# Fitting a nanobody around an arginine on a Dam-replacing protein HTH domain

An arginine juts from one helix of this site, offering a positive charge, hydrogen-bond donors and a long flank to pack against. It belongs to the target, the Dam-replacing protein HTH domain-containing protein from an Actinomycetes bacterium.

Target sequence: MPVTSPREAVLAVLGDAGEPIHWTVIQDRALRAGYLDPFEEPDVRGTVLRALRALVAEGLVVKTETGVYALA

Starting nanobody: QVKLEESGGGSVQAGGSLRLSCAASGHIFSINMMGWFRQVPGKEREGVARILVRTGLIWYADSVRDRFTISQDNAKNTVYLQMNSLKLEDTAIYYCTLIDGDPDDEDYAIDVWGQGTQVTVSS

Modelled complex:
Amino acid sequence: MPVTSPREAVLAVLGDAGEPIHWTVIQDRALRAGYLDPFEEPDVRGTVLRALRALVAEGLVVKTETGVYALA
Amino acid sequence: QVKLEESGGGSVQAGGSLRLSCAASGHIFSINMMGWFRQVPGKEREGVARILVRTGLIWYADSVRDRFTISQDNAKNTVYLQMNSLKLEDTAIYYCTLIDGDPDDEDYAIDVWGQGTQVTVSS
Repeated sequence: MPVTSPREAVLAVLGDAGEPIHWTVIQDRALRAGYLDPFEEPDVRGTVLRALRALVAEGLVVKTETGVYALA
Repeated sequence: QVKLEESGGGSVQAGGSLRLSCAASGHIFSINMMGWFRQVPGKEREGVARILVRTGLIWYADSVRDRFTISQDNAKNTVYLQMNSLKLEDTAIYYCTLIDGDPDDEDYAIDVWGQGTQVTVSS
């Protein structure tokens, strides 16, 4: 299934991980899987972090410690 | 602050080669990604090649795949773009880009774009 947004990319990575992981790992896995295109999203770091903040605010993701995130 | 030192541009005949360099210096925390975008005046800036510095994962635009090679020298915080089999449509201003930031300070990041270097390909 194609991943069409940074939000979907982050959720797909976290779902596959099944455990809390650091946002840098989320970024790396999303890029490697082709869920993010660094030419369409030049600010890759910011795009990942903004998606994570939004998902935390929505209650779909939790921040378990500095830089570390999991599905709620 | 982070500074990008760009070099290697210039003029070349179609079929020729050029090598761009981009060296990062200054207050670097942890470089996330480096690479090049290019822009033809009057058109949107487009990606050329990028590298995820920590892992070495590389992306190329379809238009340059198999002709351009990006590489890194992490000891020098430098990336290189080897441009072979150059075509007229490769004429553009090439901008080095860098994303830097402390992984533990999610609010602090530096997104740096170079001044650009002209690459001109003639027939």

Numbering is sequential along each chain, with no antibody scheme. The arginine, target R45, lay against the binder's CDR3. Every structure and binding effect here was computed, not measured. Each mutant was made from the best design so far, called the template, and all edits were to the binder.

## 1. N32S, W59F, G101K

With these edits in place, the binder was predicted to fall far short of the template. N32 had hydrogen-bonded to target Q27, W59 had covered target L31, P38 and F39, and G101 had grazed target R45. The mutant could not be placed reliably, leaving the cause open.

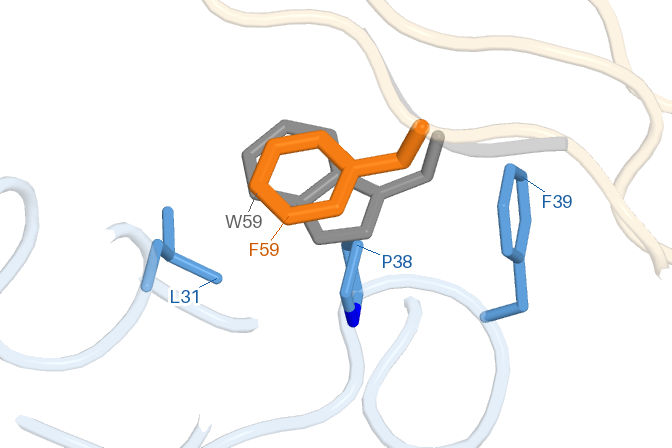
W59F beside target L31, P38 and F39, with the old side chain gray, the new one orange and target residues blue. In every panel, a dashed line is a polar contact in that particular model; the discussion ignores those that don't recur across predictions.

## 2. I99D

The computed verdict on I99D was an improved binder, and it became the template. This CDR3 isoleucine had rested against target D43 and R45, whereas aspartate only brushed R45. An acid may suit the nearby positive charge, but the contacts alone did not explain the gain.

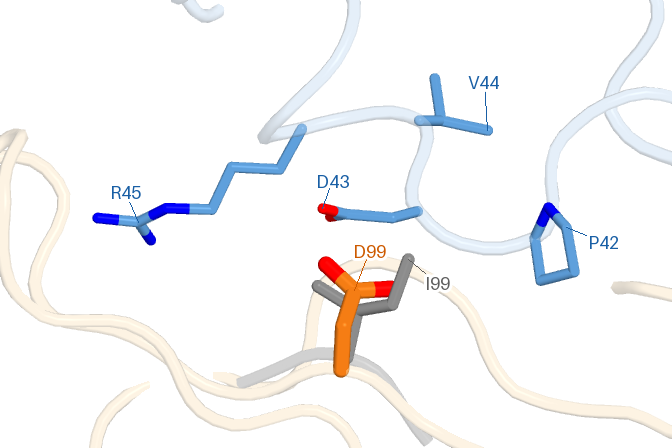
I99D beside target P42, D43, V44 and R45.

## 3. F29S, P103Y, D107V

For this mutant, predicted affinity rose, and all three edits were kept. Y103 retained proline's backbone hydrogen bond to target W23, added one to H22, and leaned on H22 and T24. V107 traded a salt bridge with target R53 for packing against target L49, R50 and R53. Position 29 in CDR1 made no lasting contact either way.

Elsewhere, binder D99 gained hydrogen bonds to the backbone of target V44 and R45, while binder E106 let go of target W23, L49 and Y69. No single edit could be credited.

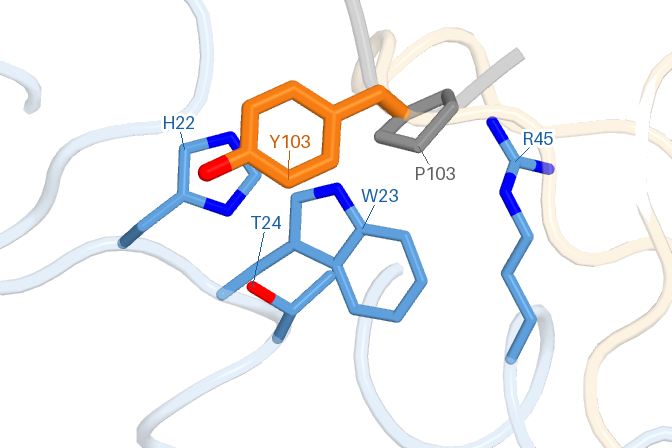
P103Y beside target H22, W23, T24 and R45.

## 4. T55S, L57I, D100L

With these edits applied, modelled binding was reduced. In CDR2, I57 lay against target R32 as leucine had, and S55 lost a faint touch on target D28. Position 100 still skimmed target R45. Such small changes did not explain the drop.

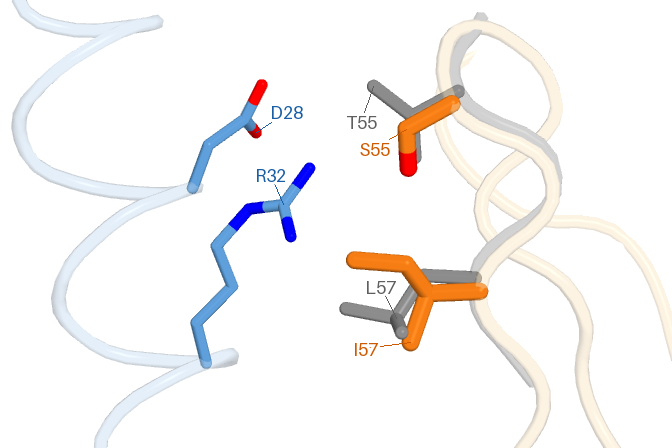
L57I and T55S beside target D28 and R32.

## 5. M33L, E106W, Y108Q

Carrying these edits, the binder was predicted to underperform the template badly. L33 in CDR1 kept target V44 but lost P38. W106 gave up a backbone hydrogen bond to target R45, and Q108 lost tyrosine's packing on that arginine. Loosening two patches together may have been the problem.

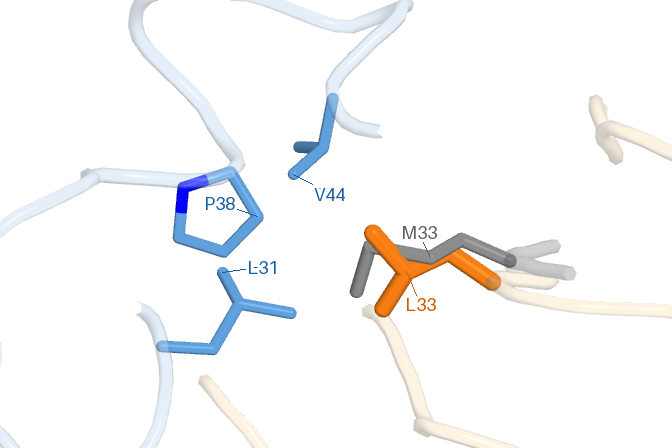
M33L beside target L31, P38 and V44.

## 6. D102W, V107E, Y108W

The predicted verdict here was a severely impaired binder. W102 kept its backbone bond to target R45, but E107 lost valine's packing along the target helix, and W108 hardly reached R45. Binder Y103 also lost its bond to target H22. The larger side chains apparently fitted less closely.

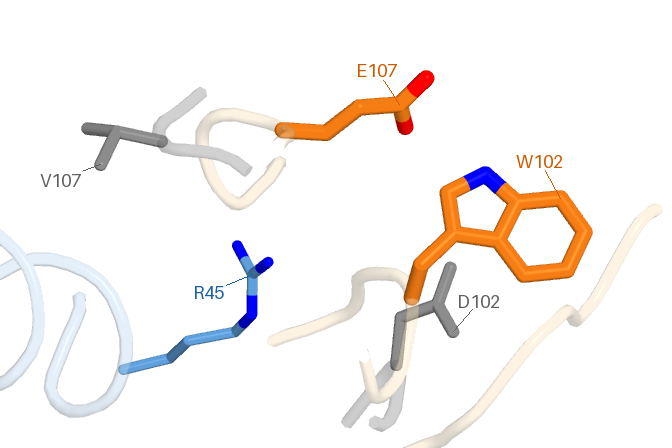
V107E and D102W near target R45, with the old binder overlaid on the new pose.

## 7. D104N, D105N, V107Q

For this mutant, computed affinity fell steeply. D104 and D105 had formed salt bridges with target R45 and K63, respectively, which neutral amides cannot make. Q107 kept only a glancing contact with target R53. Binder E106 took over D105's hydrogen bonds to target G67 and Y69, and binder Y103 lost its bond to target H22, suggesting that CDR3 had rearranged.

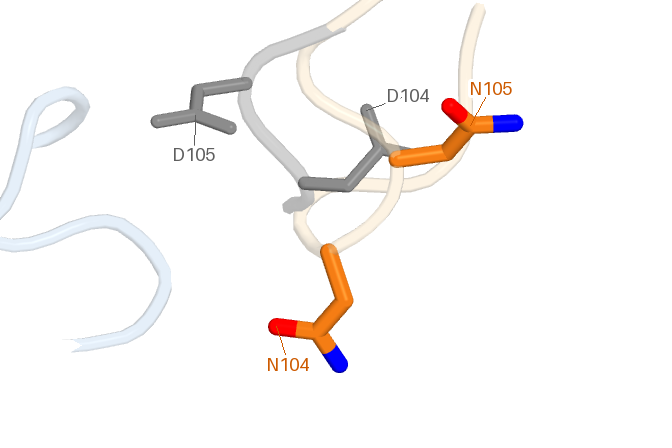
D105N and D104N, with the old binder overlaid on the new pose and no target residue near enough to draw.

## 8. R54S, Y103I, D104G

With these edits applied, predicted binding was greatly reduced. Two salt bridges went, from binder R54 to target D28 and from binder D104 to target R45. I103 kept the backbone bond to target W23 but left H22 and T24. Any of these losses could have contributed.

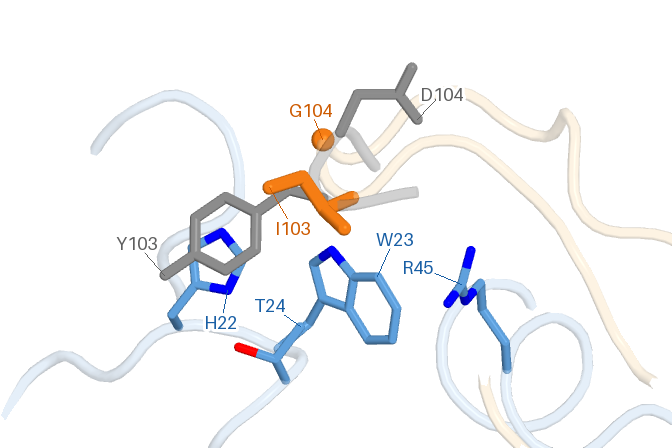
Y103I and D104G beside target H22, W23, T24 and R45.

## 9. D99E, D102E, A109P

With these three in place, the binder was expected to trail the template by a wide margin. E99 bonded to the backbone of target V44 but no longer to that of R45. E102 lost its own backbone bond to target R45, and P109 lost a light touch on target D43. Binder M33, Y103 and W113 shed contacts too, hinting at a broader shift.

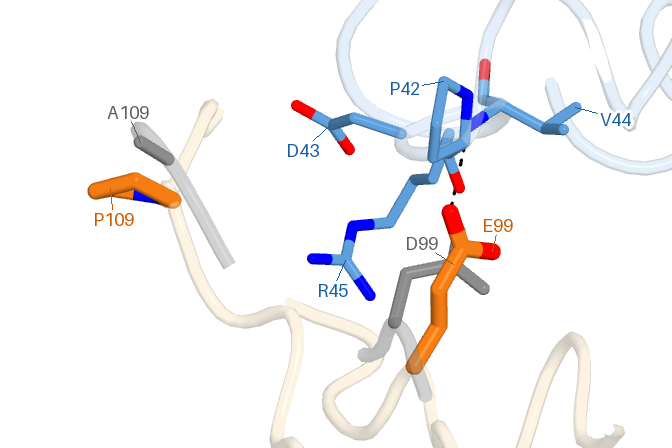
D99E and A109P beside target P42, D43, V44 and R45.

## 10. D100L, Y108D, D111Q

The modelled verdict was an improved binder, and this mutant became the template. Q111 still sat against target P42 and D43, but without aspartate's like charge beside D43. L100 stayed in marginal contact with target R45, and D108 only grazed it where tyrosine had packed. Relief of repulsion was a plausible cause, although D111Q was not tested alone.

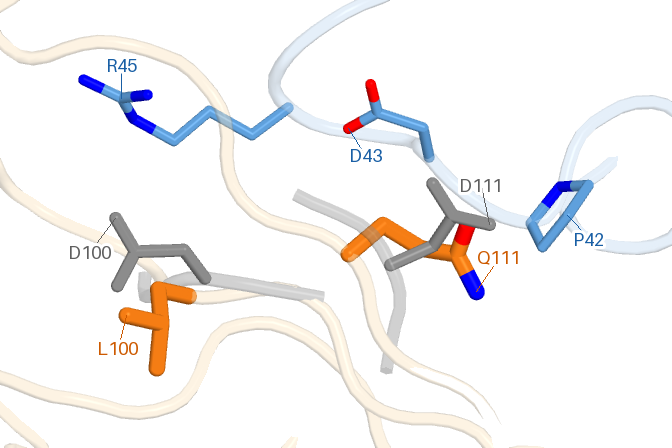
D111Q and D100L beside target P42, D43 and R45.

## 11. Y103F

For Y103F, predicted affinity fell. Phenylalanine still lay on target H22 and T24 and kept the backbone bond to W23, but the one to H22 disappeared. Since that bond came from the binder's main chain, the hydroxyl may have helped indirectly by positioning the loop.

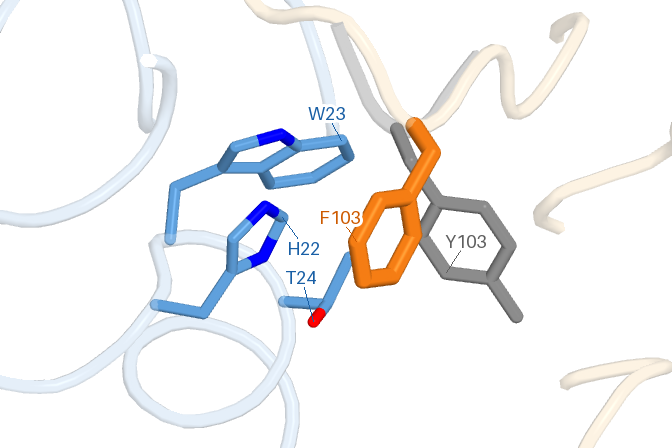
Y103F beside target H22, W23 and T24.

## 12. D102K, Y103M, E106Q

With these edits applied, computed binding dropped sharply. M103 lost target H22, and Q106 lost glutamate's salt bridge to target K63. K102 kept its backbone bond to target R45 but brought a positive charge, possibly unwelcome there. New contacts, including a salt bridge from binder D104 to target R45, did not compensate.

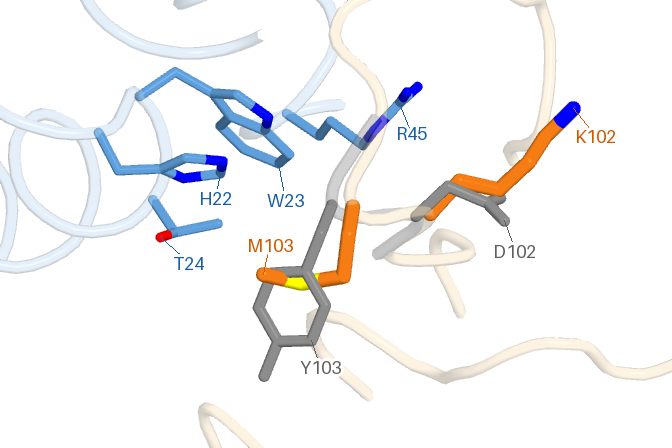
Y103M and D102K beside target H22, W23, T24 and R45.

## 13. R54P, D99V, Q111D

So edited, the binder was predicted to do far worse than the template. P54 lost the salt bridge to target D28, V99 lost the hydrogen bonds to the backbone of target V44 and R45, and D111 put an acid back beside target D43. This mutant alone could not separate those effects.

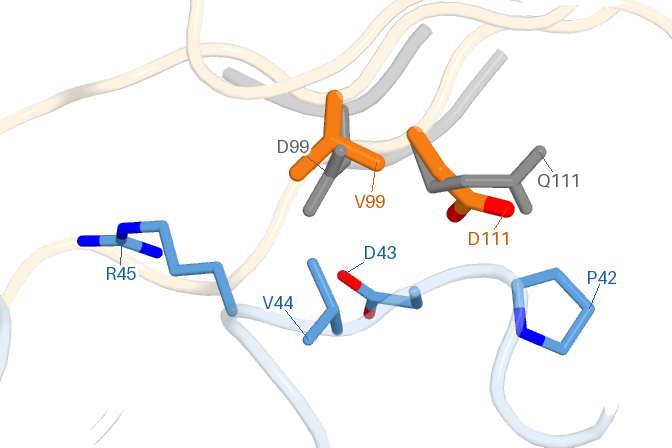
D99V and Q111D beside target P42, D43, V44 and R45.

## 14. R54N

The predicted verdict on R54N was a roughly equivalent binder, so the template stayed. The CDR2 salt bridge to target D28 vanished, while binder L52 settled against target L31. Either the bridge was worth little, as exposed ones often are, or the new packing offset its loss.

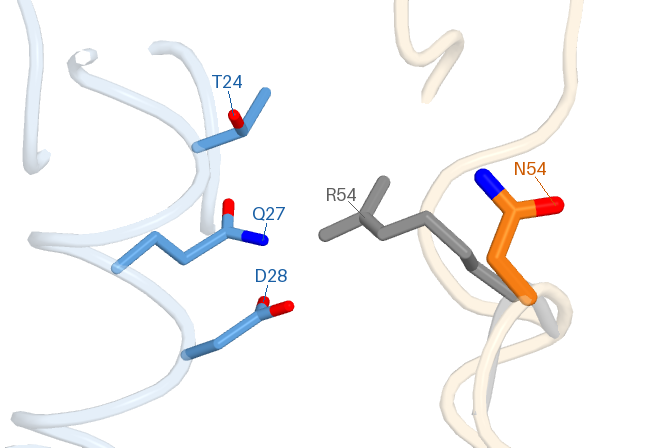
R54N beside target T24, Q27 and D28.

## 15. D99E

For D99E, modelled affinity fell. Glutamate kept the bonds to the backbone of target V44 and R45, added one to G46, and packed along D43 to R45. These richer contacts did not explain the loss; perhaps the longer, more flexible side chain cost more to hold in place.

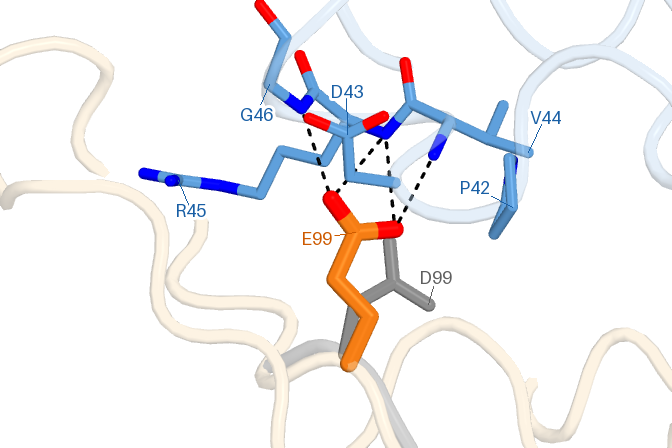
D99E beside target P42, D43, V44, R45 and G46.

## 16. D99V

With D99V applied, predicted binding was much reduced. Valine rested on target R45, but its side chain could not hydrogen-bond to the backbone of V44 and R45. Together with the isoleucine and glutamate results, this suggested a preference for a short hydrogen-bond acceptor.

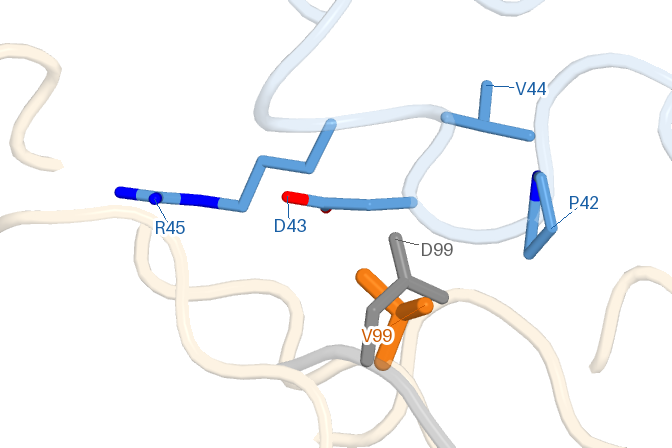
D99V beside target P42, D43, V44 and R45.

## 17. R54Y, G101D, Y103D

With these edits in place, the binder was computed to lag far behind the template. Y54 lost the bridge to target D28, and D101, like glycine, only brushed target W23 and R45. D103 gave up tyrosine's packing and its backbone bonds to target H22 and W23. That loss probably contributed, though binder D99 also lost its bond to target V44.

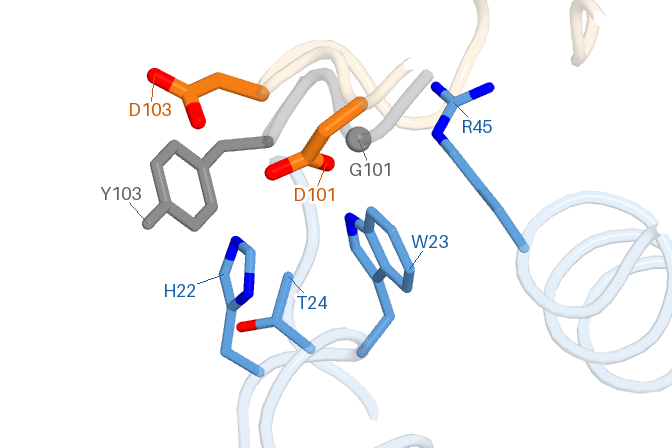
Y103D and G101D beside target H22, W23, T24 and R45.

## 18. T97I, L100I, Y103S

The computed verdict was a heavily impaired binder. Position 97 still only grazed target P42, and I100 lost a faint contact with target R45. S103 held the backbone bond to target W23 but no longer reached H22 or T24, and binder R50 stopped packing against target P42. The missing ring was a likely but unproven cause.

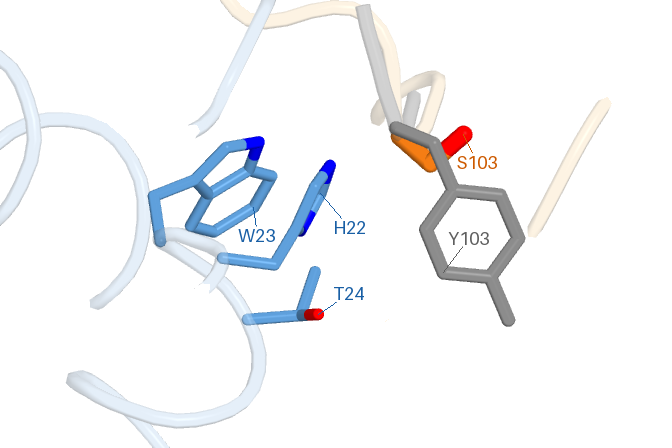
Y103S beside target H22, W23 and T24.

## The best design and what this target wants

Final sequence: QVKLEESGGGSVQAGGSLRLSCAASGHISSINMMGWFRQVPGKEREGVARILVRTGLIWYADSVRDRFTISQDNAKNTVYLQMNSLKLEDTAIYYCTLDLGDYDDEVDAIQVWGQGTQVTVSS

Mutant 10 was the overall best, carrying F29S, I99D, D100L, P103Y, D107V, Y108D and D111Q. It was predicted to bind far better than the start, with a confidently modelled interface.

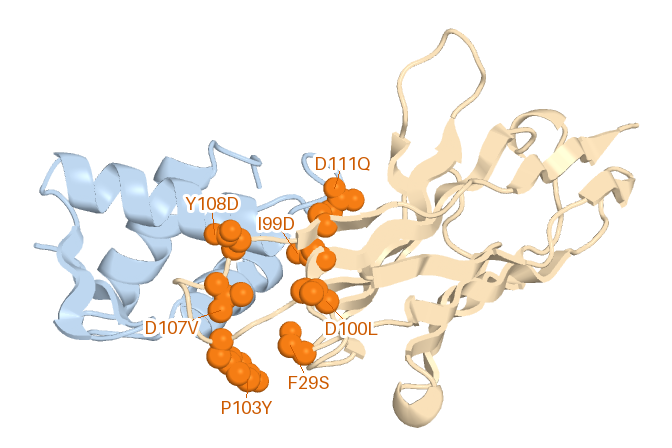
The final complex, with the target pale blue, the binder pale orange and side chains that differ from the start as orange spheres.

The predictions most clearly favored two CDR3 residues: aspartate at 99, bonding to the backbone of target V44 and R45, and tyrosine at 103, lying on target H22 and T24. Combined edits gave weaker support to valine at 107, neutral glutamine at 111, and acids at 104 to 106 near target R45 and K63.

Binder M33, F37, R50 and W59 covered the target's largely nonpolar patch around P38, F39 and P42, though none was tested alone. Binder position 54 tolerated asparagine. The predictions argued against a hydrophobic or longer side chain at 99, against replacing Y103 even with phenylalanine, and, more tentatively, against an acid at 111 beside target D43.